# Mutations in a minibinder against a STAS/SEC14 domain-containing protein

The target is a STAS/SEC14 domain-containing protein from Alphaproteobacteria.

Target sequence: MPIHFTIDHKARYVEAKFDGHLVLKDIEDFCDAVVGQNGLSYRKLIDGRTAYGTYNDADVMALGARLSAYETYGPRGALALVPAPEFSLELVDRLMNLGKGGRPAKGFLSIDAARKWLAEQPEA

Starting binder sequence: SRALRRRTARTIREVFRLAGVPTEGNELYDELRDIVETGDERTLRRLSFLVDIALMGAEVARRRRQ

The two are predicted to dock like this:
Amino acid sequence: MPIHFTIDHKARYVEAKFDGHLVLKDIEDFCDAVVGQNGLSYRKLIDGRTAYGTYNDADVMALGARLSAYETYGPRGALALVPAPEFSLELVDRLMNLGKGGRPAKGFLSIDAARKWLAEQPEA
Amino acid sequence: SRALRRRTARTIREVFRLAGVPTEGNELYDELRDIVETGDERTLRRLSFLVDIALMGAEVARRRRQ
Repeated sequence: MPIHFTIDHKARYVEAKFDGHLVLKDIEDFCDAVVGQNGLSYRKLIDGRTAYGTYNDADVMALGARLSAYETYGPRGALALVPAPEFSLELVDRLMNLGKGGRPAKGFLSIDAARKWLAEQPEA
Repeated sequence: SRALRRRTARTIREVFRLAGVPTEGNELYDELRDIVETGDERTLRRLSFLVDIALMGAEVARRRRQ
């Protein structure tokens, strides 16, 4: 399983590490698990420093429809991503801003910076 | 691989479509397309991950704008 995460219900915080090769279904399963544990509105950190996307035939439209359905459970909390250093933070931020939806989303160079920013975000 | 390039390109277009942002003349889209077309396998896998994360968020934005 390429995704390991913890949910802190008192802090309303999800911390996840995405490691190795991932397909869209892995991300879908992560989202389903978070929703199933009532963490959709929690602040989330994704450590993606060692994450890689890989090929599958998964229908991109089908994933979009499932993620769309999550809105029926409530608003989503802020998302901080720590990517591999291969791309400039400027590129990562522009892409995260494009795909943020109705919640704040931002890229960071370090876990500590991501945690600090998440602590500053309003609760969802 | 060629399959991963095609899939990553498709996902990028879907992110833009869901966000409601045209790709024509868009500097970010042009930069992402160049990476998909010219990047080595490792770079492509890194980008594919980022775009998959962006896709996760973009669908929510489209729904709220209806």

All structures and binding outcomes here are computed, and none has been measured.

## L47Y and D52R

The first mutant combines L47Y and D52R, and its predicted binding is worse than that of the starting design, which remains the current lead. In binder helix 3, Tyr47 keeps leucine's contact with target Phe87 and adds Leu91. Arg52 trades aspartate's contact with target Leu24 for Tyr55 and a hydrogen bond to the Thr54 backbone. The pose shifts and the start of binder helix 1 loses contacts, but neither mutation can be blamed individually.

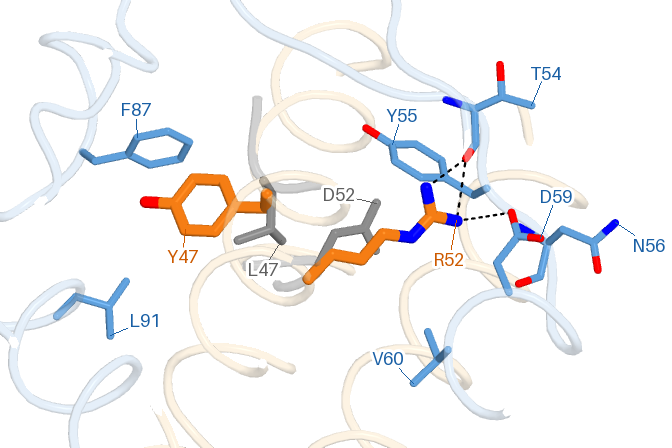
D52R and L47Y near target Thr54, Tyr55, Phe87 and Leu91, with old side chains gray, new ones orange and target residues blue. In every panel, a dashed line is a polar contact in that particular model; some don't hold up in repeat predictions, and the text doesn't count them.

## L47I

Predicted binding strength for L47I is level with the current lead. Isoleucine lies against target Phe87 as leucine does, so the contact appears indifferent to branching. Leu47 is retained.

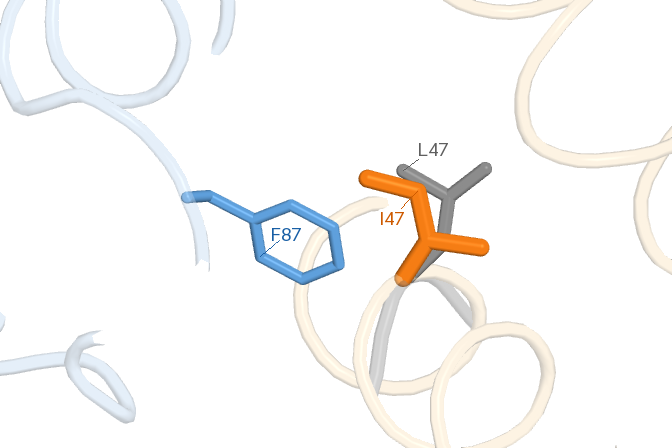
L47I beside target Phe87.

## E14M and M56Y

The computed outcome for E14M with M56Y is no net change, and neither is kept. In helix 1, Met14 touches target Val60, as glutamate does. At the end of helix 3, Tyr56 keeps target Ile27, adds Leu67 and hydrogen-bonds to the Leu24 and Glu28 backbones. It gives up methionine's Cys31 contact and backbone bond to target Arg76, so gains and losses may cancel.

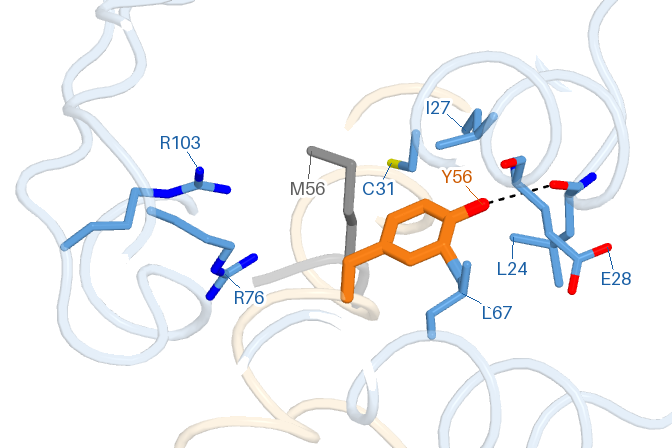
M56Y among target Leu24, Ile27, Glu28, Cys31, Leu67 and Arg76.

## G57P

G57P is predicted to be affinity-neutral and is set aside. Binder Gly57, which closes helix 3, makes backbone hydrogen bonds to target Arg76 and Gly101. Proline, which has no amide hydrogen, retains only the Arg76 bond, and the pose shifts.

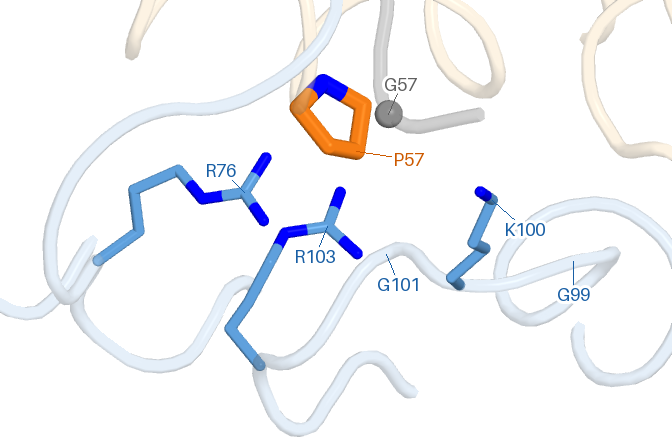
G57P near target Arg76 and Gly101.

## E14A and A19V

Against the current lead, E14A with A19V is predicted to give a stronger binder, and this mutant becomes the lead. In helix 1, Ala14 keeps target Val60 and adds Asp57, while Val19 keeps target Leu98 and adds Gly99. Binder Arg10 gains a salt bridge to target Asp57. Removing a negative charge near that aspartate may help, as may valine's larger nonpolar surface, but the two effects are not separated.

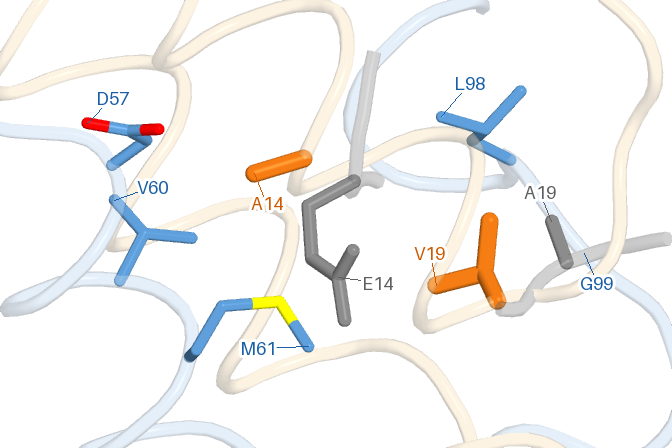
E14A and A19V near target Asp57, Val60, Leu98 and Gly99.

## R7Q

With R7Q, modelled binding holds steady. Early in helix 1, glutamine keeps arginine's contacts with target Tyr55 and Asn56 and adds a hydrogen bond to the Tyr55 backbone. The positive charge seems dispensable, and the new bond brings no evident benefit. Arg7 stays.

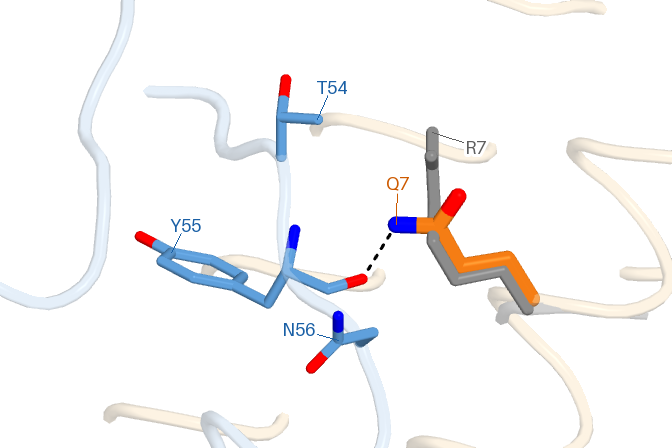
R7Q beside target Thr54, Tyr55 and Asn56.

## R42K

The R42K mutant is expected to bind about as strongly as the current lead and is not adopted. Arg42, in helix 3, forms a salt bridge with target Glu86, whereas lysine finds no stable partner. Binder Thr43 picks up a hydrogen bond to that glutamate, which may compensate.

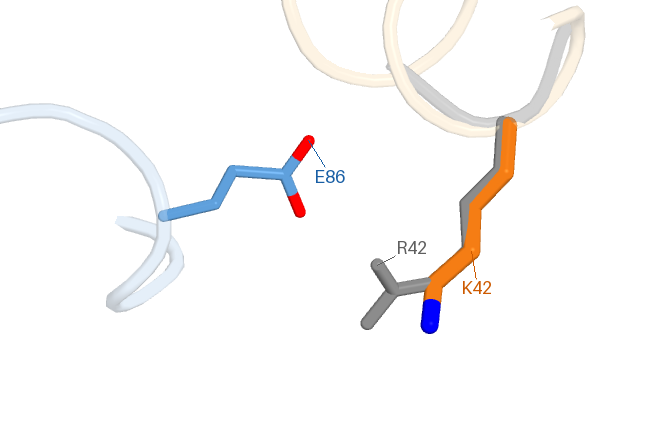
R42K near target Glu86.

## R46M

For R46M, the predicted comparison with the current lead is a draw, so Arg46 remains. This helix 3 arginine pairs with target Glu86, bonds to the Arg49 backbone and rests on Ala84 and Phe87. Methionine loses both polar interactions but keeps the packing and adds target Tyr52, suggesting that nonpolar contact can serve equally well here.

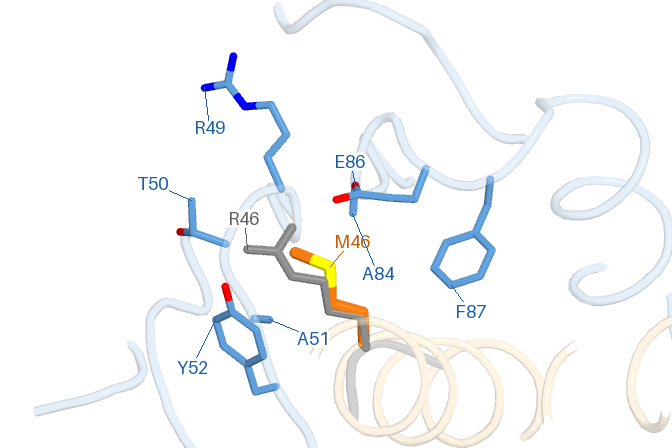
R46M among target Arg49, Tyr52, Ala84, Glu86 and Phe87.

## G57A

G57A is predicted to enhance affinity and is carried forward. In the current lead, binder Gly57 only grazes the target. Alanine packs against target Met96 and makes backbone hydrogen bonds to Arg76 and Arg103, and neighboring binder Met56 also bonds to Arg103. The methyl group plausibly fills space and steadies the helix end while preserving the amide hydrogen that proline lacks.

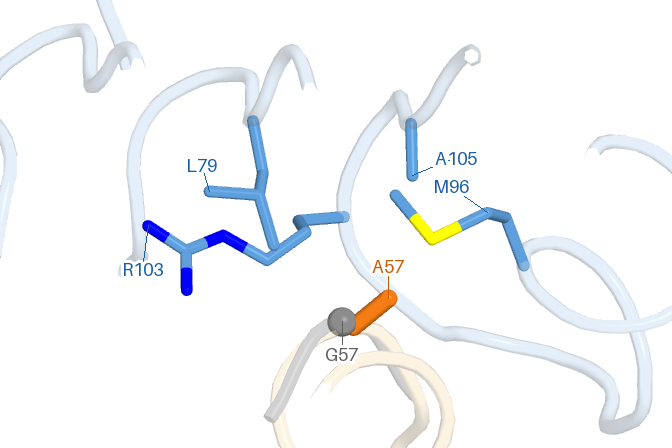
G57A among target Leu79, Met96, Arg103 and Ala105.

## A14M and R45S

A14M with R45S leaves predicted binding essentially unchanged, and both are dropped. Met14 touches the same target residues as alanine: Asp57, Val60 and Met61. In helix 3, Ser45 preserves arginine's contact with target Tyr52 and its backbone bond to Gly53, an interaction that does not require a long side chain.

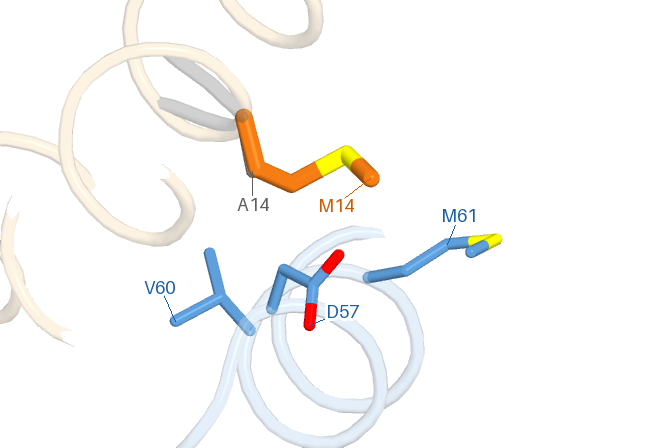
A14M beside target Asp57, Val60 and Met61.

## I53M

Computed binding holds with I53M. Binder Ile53, in helix 3, sits against target Leu81 and Met96. Methionine keeps Leu81 but exchanges Met96 for Ile46, so this hydrophobic site seems to accept either shape. Isoleucine is retained.

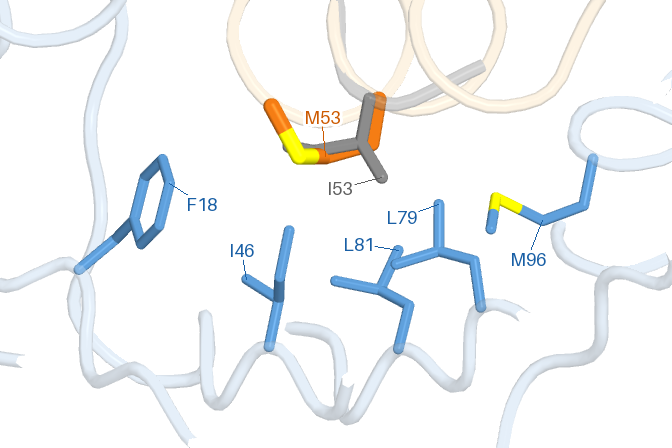
I53M among target Phe18, Ile46, Leu79, Leu81 and Met96.

## F16Y and L47A

Predicted strength for F16Y with L47A matches the current lead, which is retained. Tyr16 in helix 1 rests on target Leu98 as phenylalanine does, with no target hydrogen bond from its hydroxyl. Ala47 still reaches target Phe87, and binder Ile35 now touches that ring too, perhaps making up for the smaller side chain.

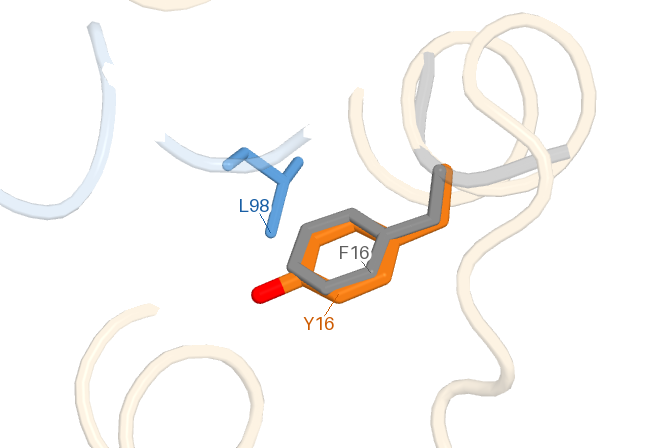
F16Y beside target Leu98.

## R7Q and D52E

The modelled result of R7Q with D52E is neither a gain nor a loss, and the lead stands. Gln7 adds target Tyr55 to arginine's Asn56 contact. Glu52 keeps aspartate's contact with target Tyr55 and extends to Ile27. Since R7Q alone was neutral earlier, lengthening residue 52 while keeping its charge appears to achieve little.

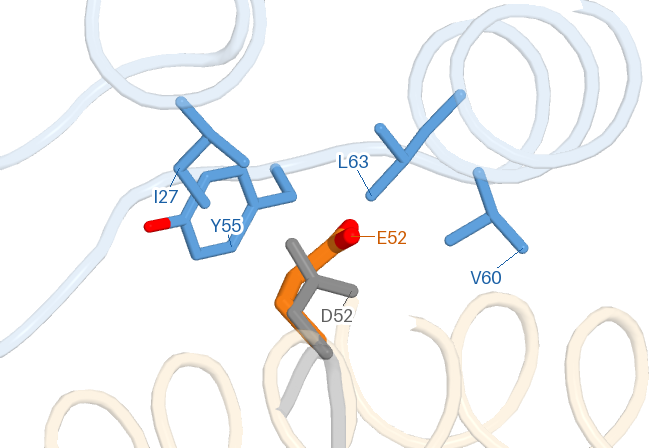
D52E among target Ile27, Tyr55, Val60 and Leu63.

## R62F

R62F is classed as neutral for predicted affinity and is not kept. Arg62, in the binder's C-terminal tail, only brushes target Glu71 and Thr72, and phenylalanine makes no lasting contact. The position probably contributes little.

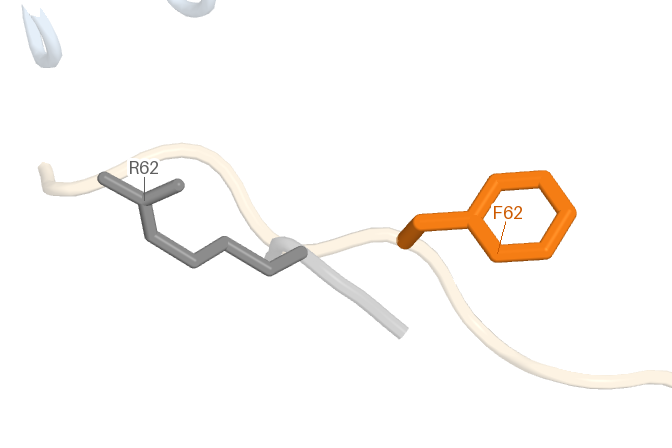
R62F, with the old binder laid onto the new pose and no target residue close enough to be drawn.

## D52M

D52M is predicted to make a better binder and becomes the current lead. Where aspartate touches only target Tyr55, methionine also packs against Val60 and Leu63. Binder Thr11 gains a hydrogen bond to the target Tyr55 backbone. A flexible, uncharged side chain probably suits this hydrophobic patch, consistent with the absence of any gain in the mutants carrying glutamate or arginine here.

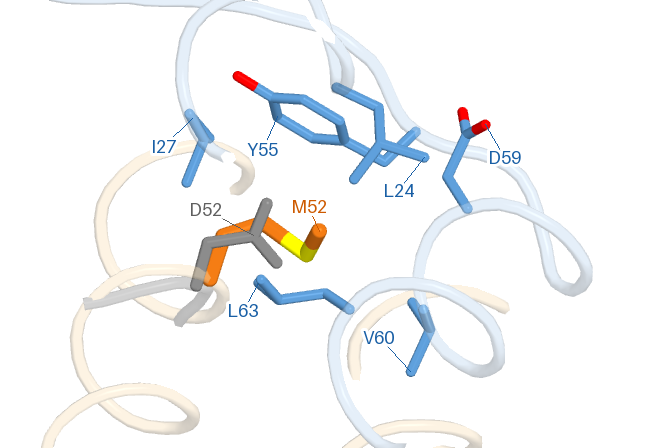
D52M among target Leu24, Ile27, Tyr55, Val60 and Leu63.

## A14L

With A14L, expected binding stays where it is, and alanine is kept. Leucine adds target Asp57 and Met61 to alanine's Val60 contact, while binder Val15 loses its own contact with Val60. As with methionine, extra bulk at position 14 seems tolerated but unrewarded.

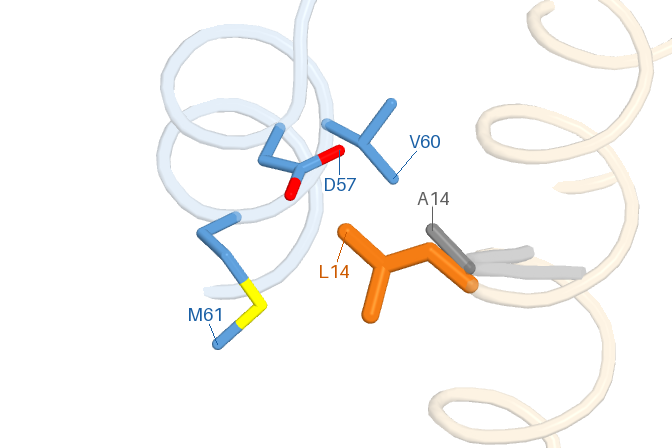
A14L beside target Asp57, Val60 and Met61.

## A57E

The A57E mutant is on a par with the current lead in predicted strength, so Ala57 stays. Glutamate forms salt bridges with target Lys44 and Arg76, packs on Ile46 and Leu79, and keeps a backbone bond to Arg103, but loses Met96. The cost of placing a charge among nonpolar residues may offset the new ion pairs.

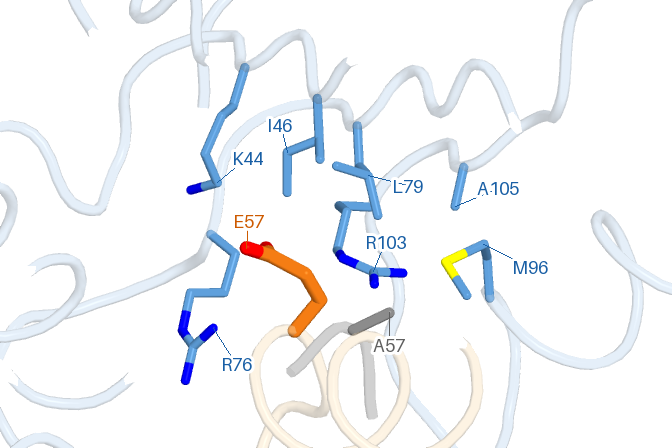
A57E among target Lys44, Ile46, Arg76, Leu79, Met96 and Arg103.

## R10A and E31L

The computed outcome for R10A with E31L is a tie, and neither is adopted. Arg10 in helix 1 loses its salt bridge to target Asp57, and Glu31 in helix 2 loses its bridge to target Arg94. Both replacements scarcely reach the former partners. These ion pairs apparently add little, perhaps because water competes for them.

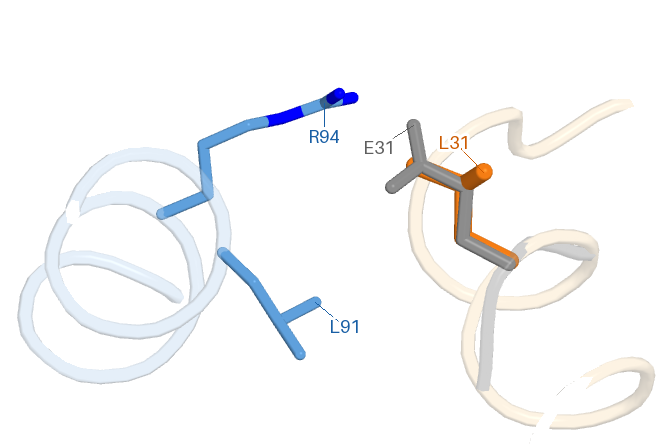
E31L near target Leu91 and Arg94.

## L18Y

L18Y leaves predicted binding about the same and is not kept. In helix 1, leucine lies on target Val60 and Met61. Tyrosine exchanges Val60 for Gly64 and hydrogen-bonds to Ser68 and the Gly64 and Ala65 backbones. Elsewhere, binder Arg10 loses its salt bridge and binder Leu55 leaves target Leu67. The contacts do not establish why the extra bonds bring no gain.

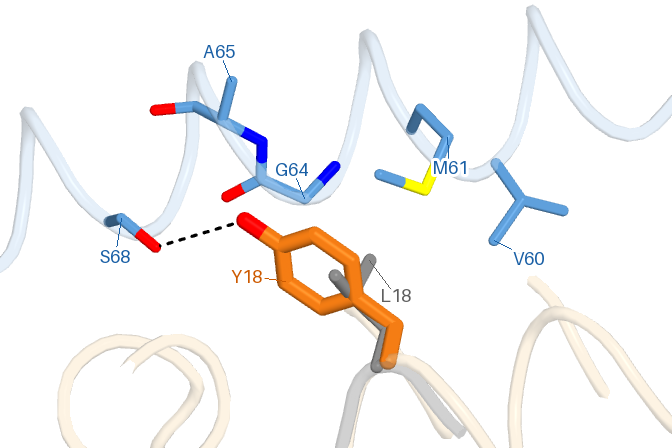
L18Y among target Val60, Met61, Gly64, Ala65 and Ser68.

## Final design and target preferences

The best design carries E14A, A19V, D52M and G57A. It is predicted to bind far better than the starting design, with a confidently modelled interface.

Final binder sequence: SRALRRRTARTIRAVFRLVGVPTEGNELYDELRDIVETGDERTLRRLSFLVMIALMAAEVARRRRQ

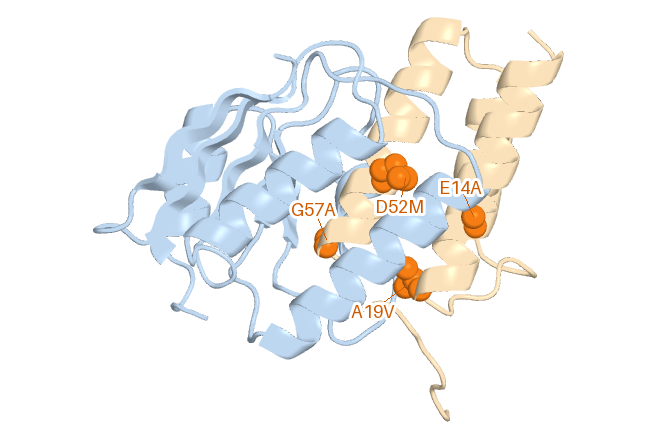
The final complex, with the target pale blue, the binder pale orange and side chains that differ from the start as orange spheres.

The predictions favor a largely hydrophobic interface centered on binder helix 3. Phe49 meets target Phe18 and Tyr52, Leu50 meets target Phe87, Val92 and Leu95, and Leu55 meets target Leu63 and Leu67, although these three binder positions are untested. Position 53 accepts isoleucine or methionine against target Leu81.

The clearest preferences are methionine at binder position 52, against target Tyr55, Val60 and Leu63, and alanine rather than glycine at 57, beside target Met96, with backbone bonds to Arg76 and Arg103. Glutamate at 57 does about as well as alanine, whereas proline only matches glycine. In helix 1, the predictions favor Ala14 and Val19 as a pair, facing target Val60 and Leu98, with no benefit from enlarging residue 14.

The models argue against charge at position 52, and against combining Arg52 with Tyr47. They offer little reward for added side-chain hydrogen bonds or for changing tail residue 62, and the salt bridges from binder positions 10, 31, 42 and 46 appear replaceable in the mutants examined.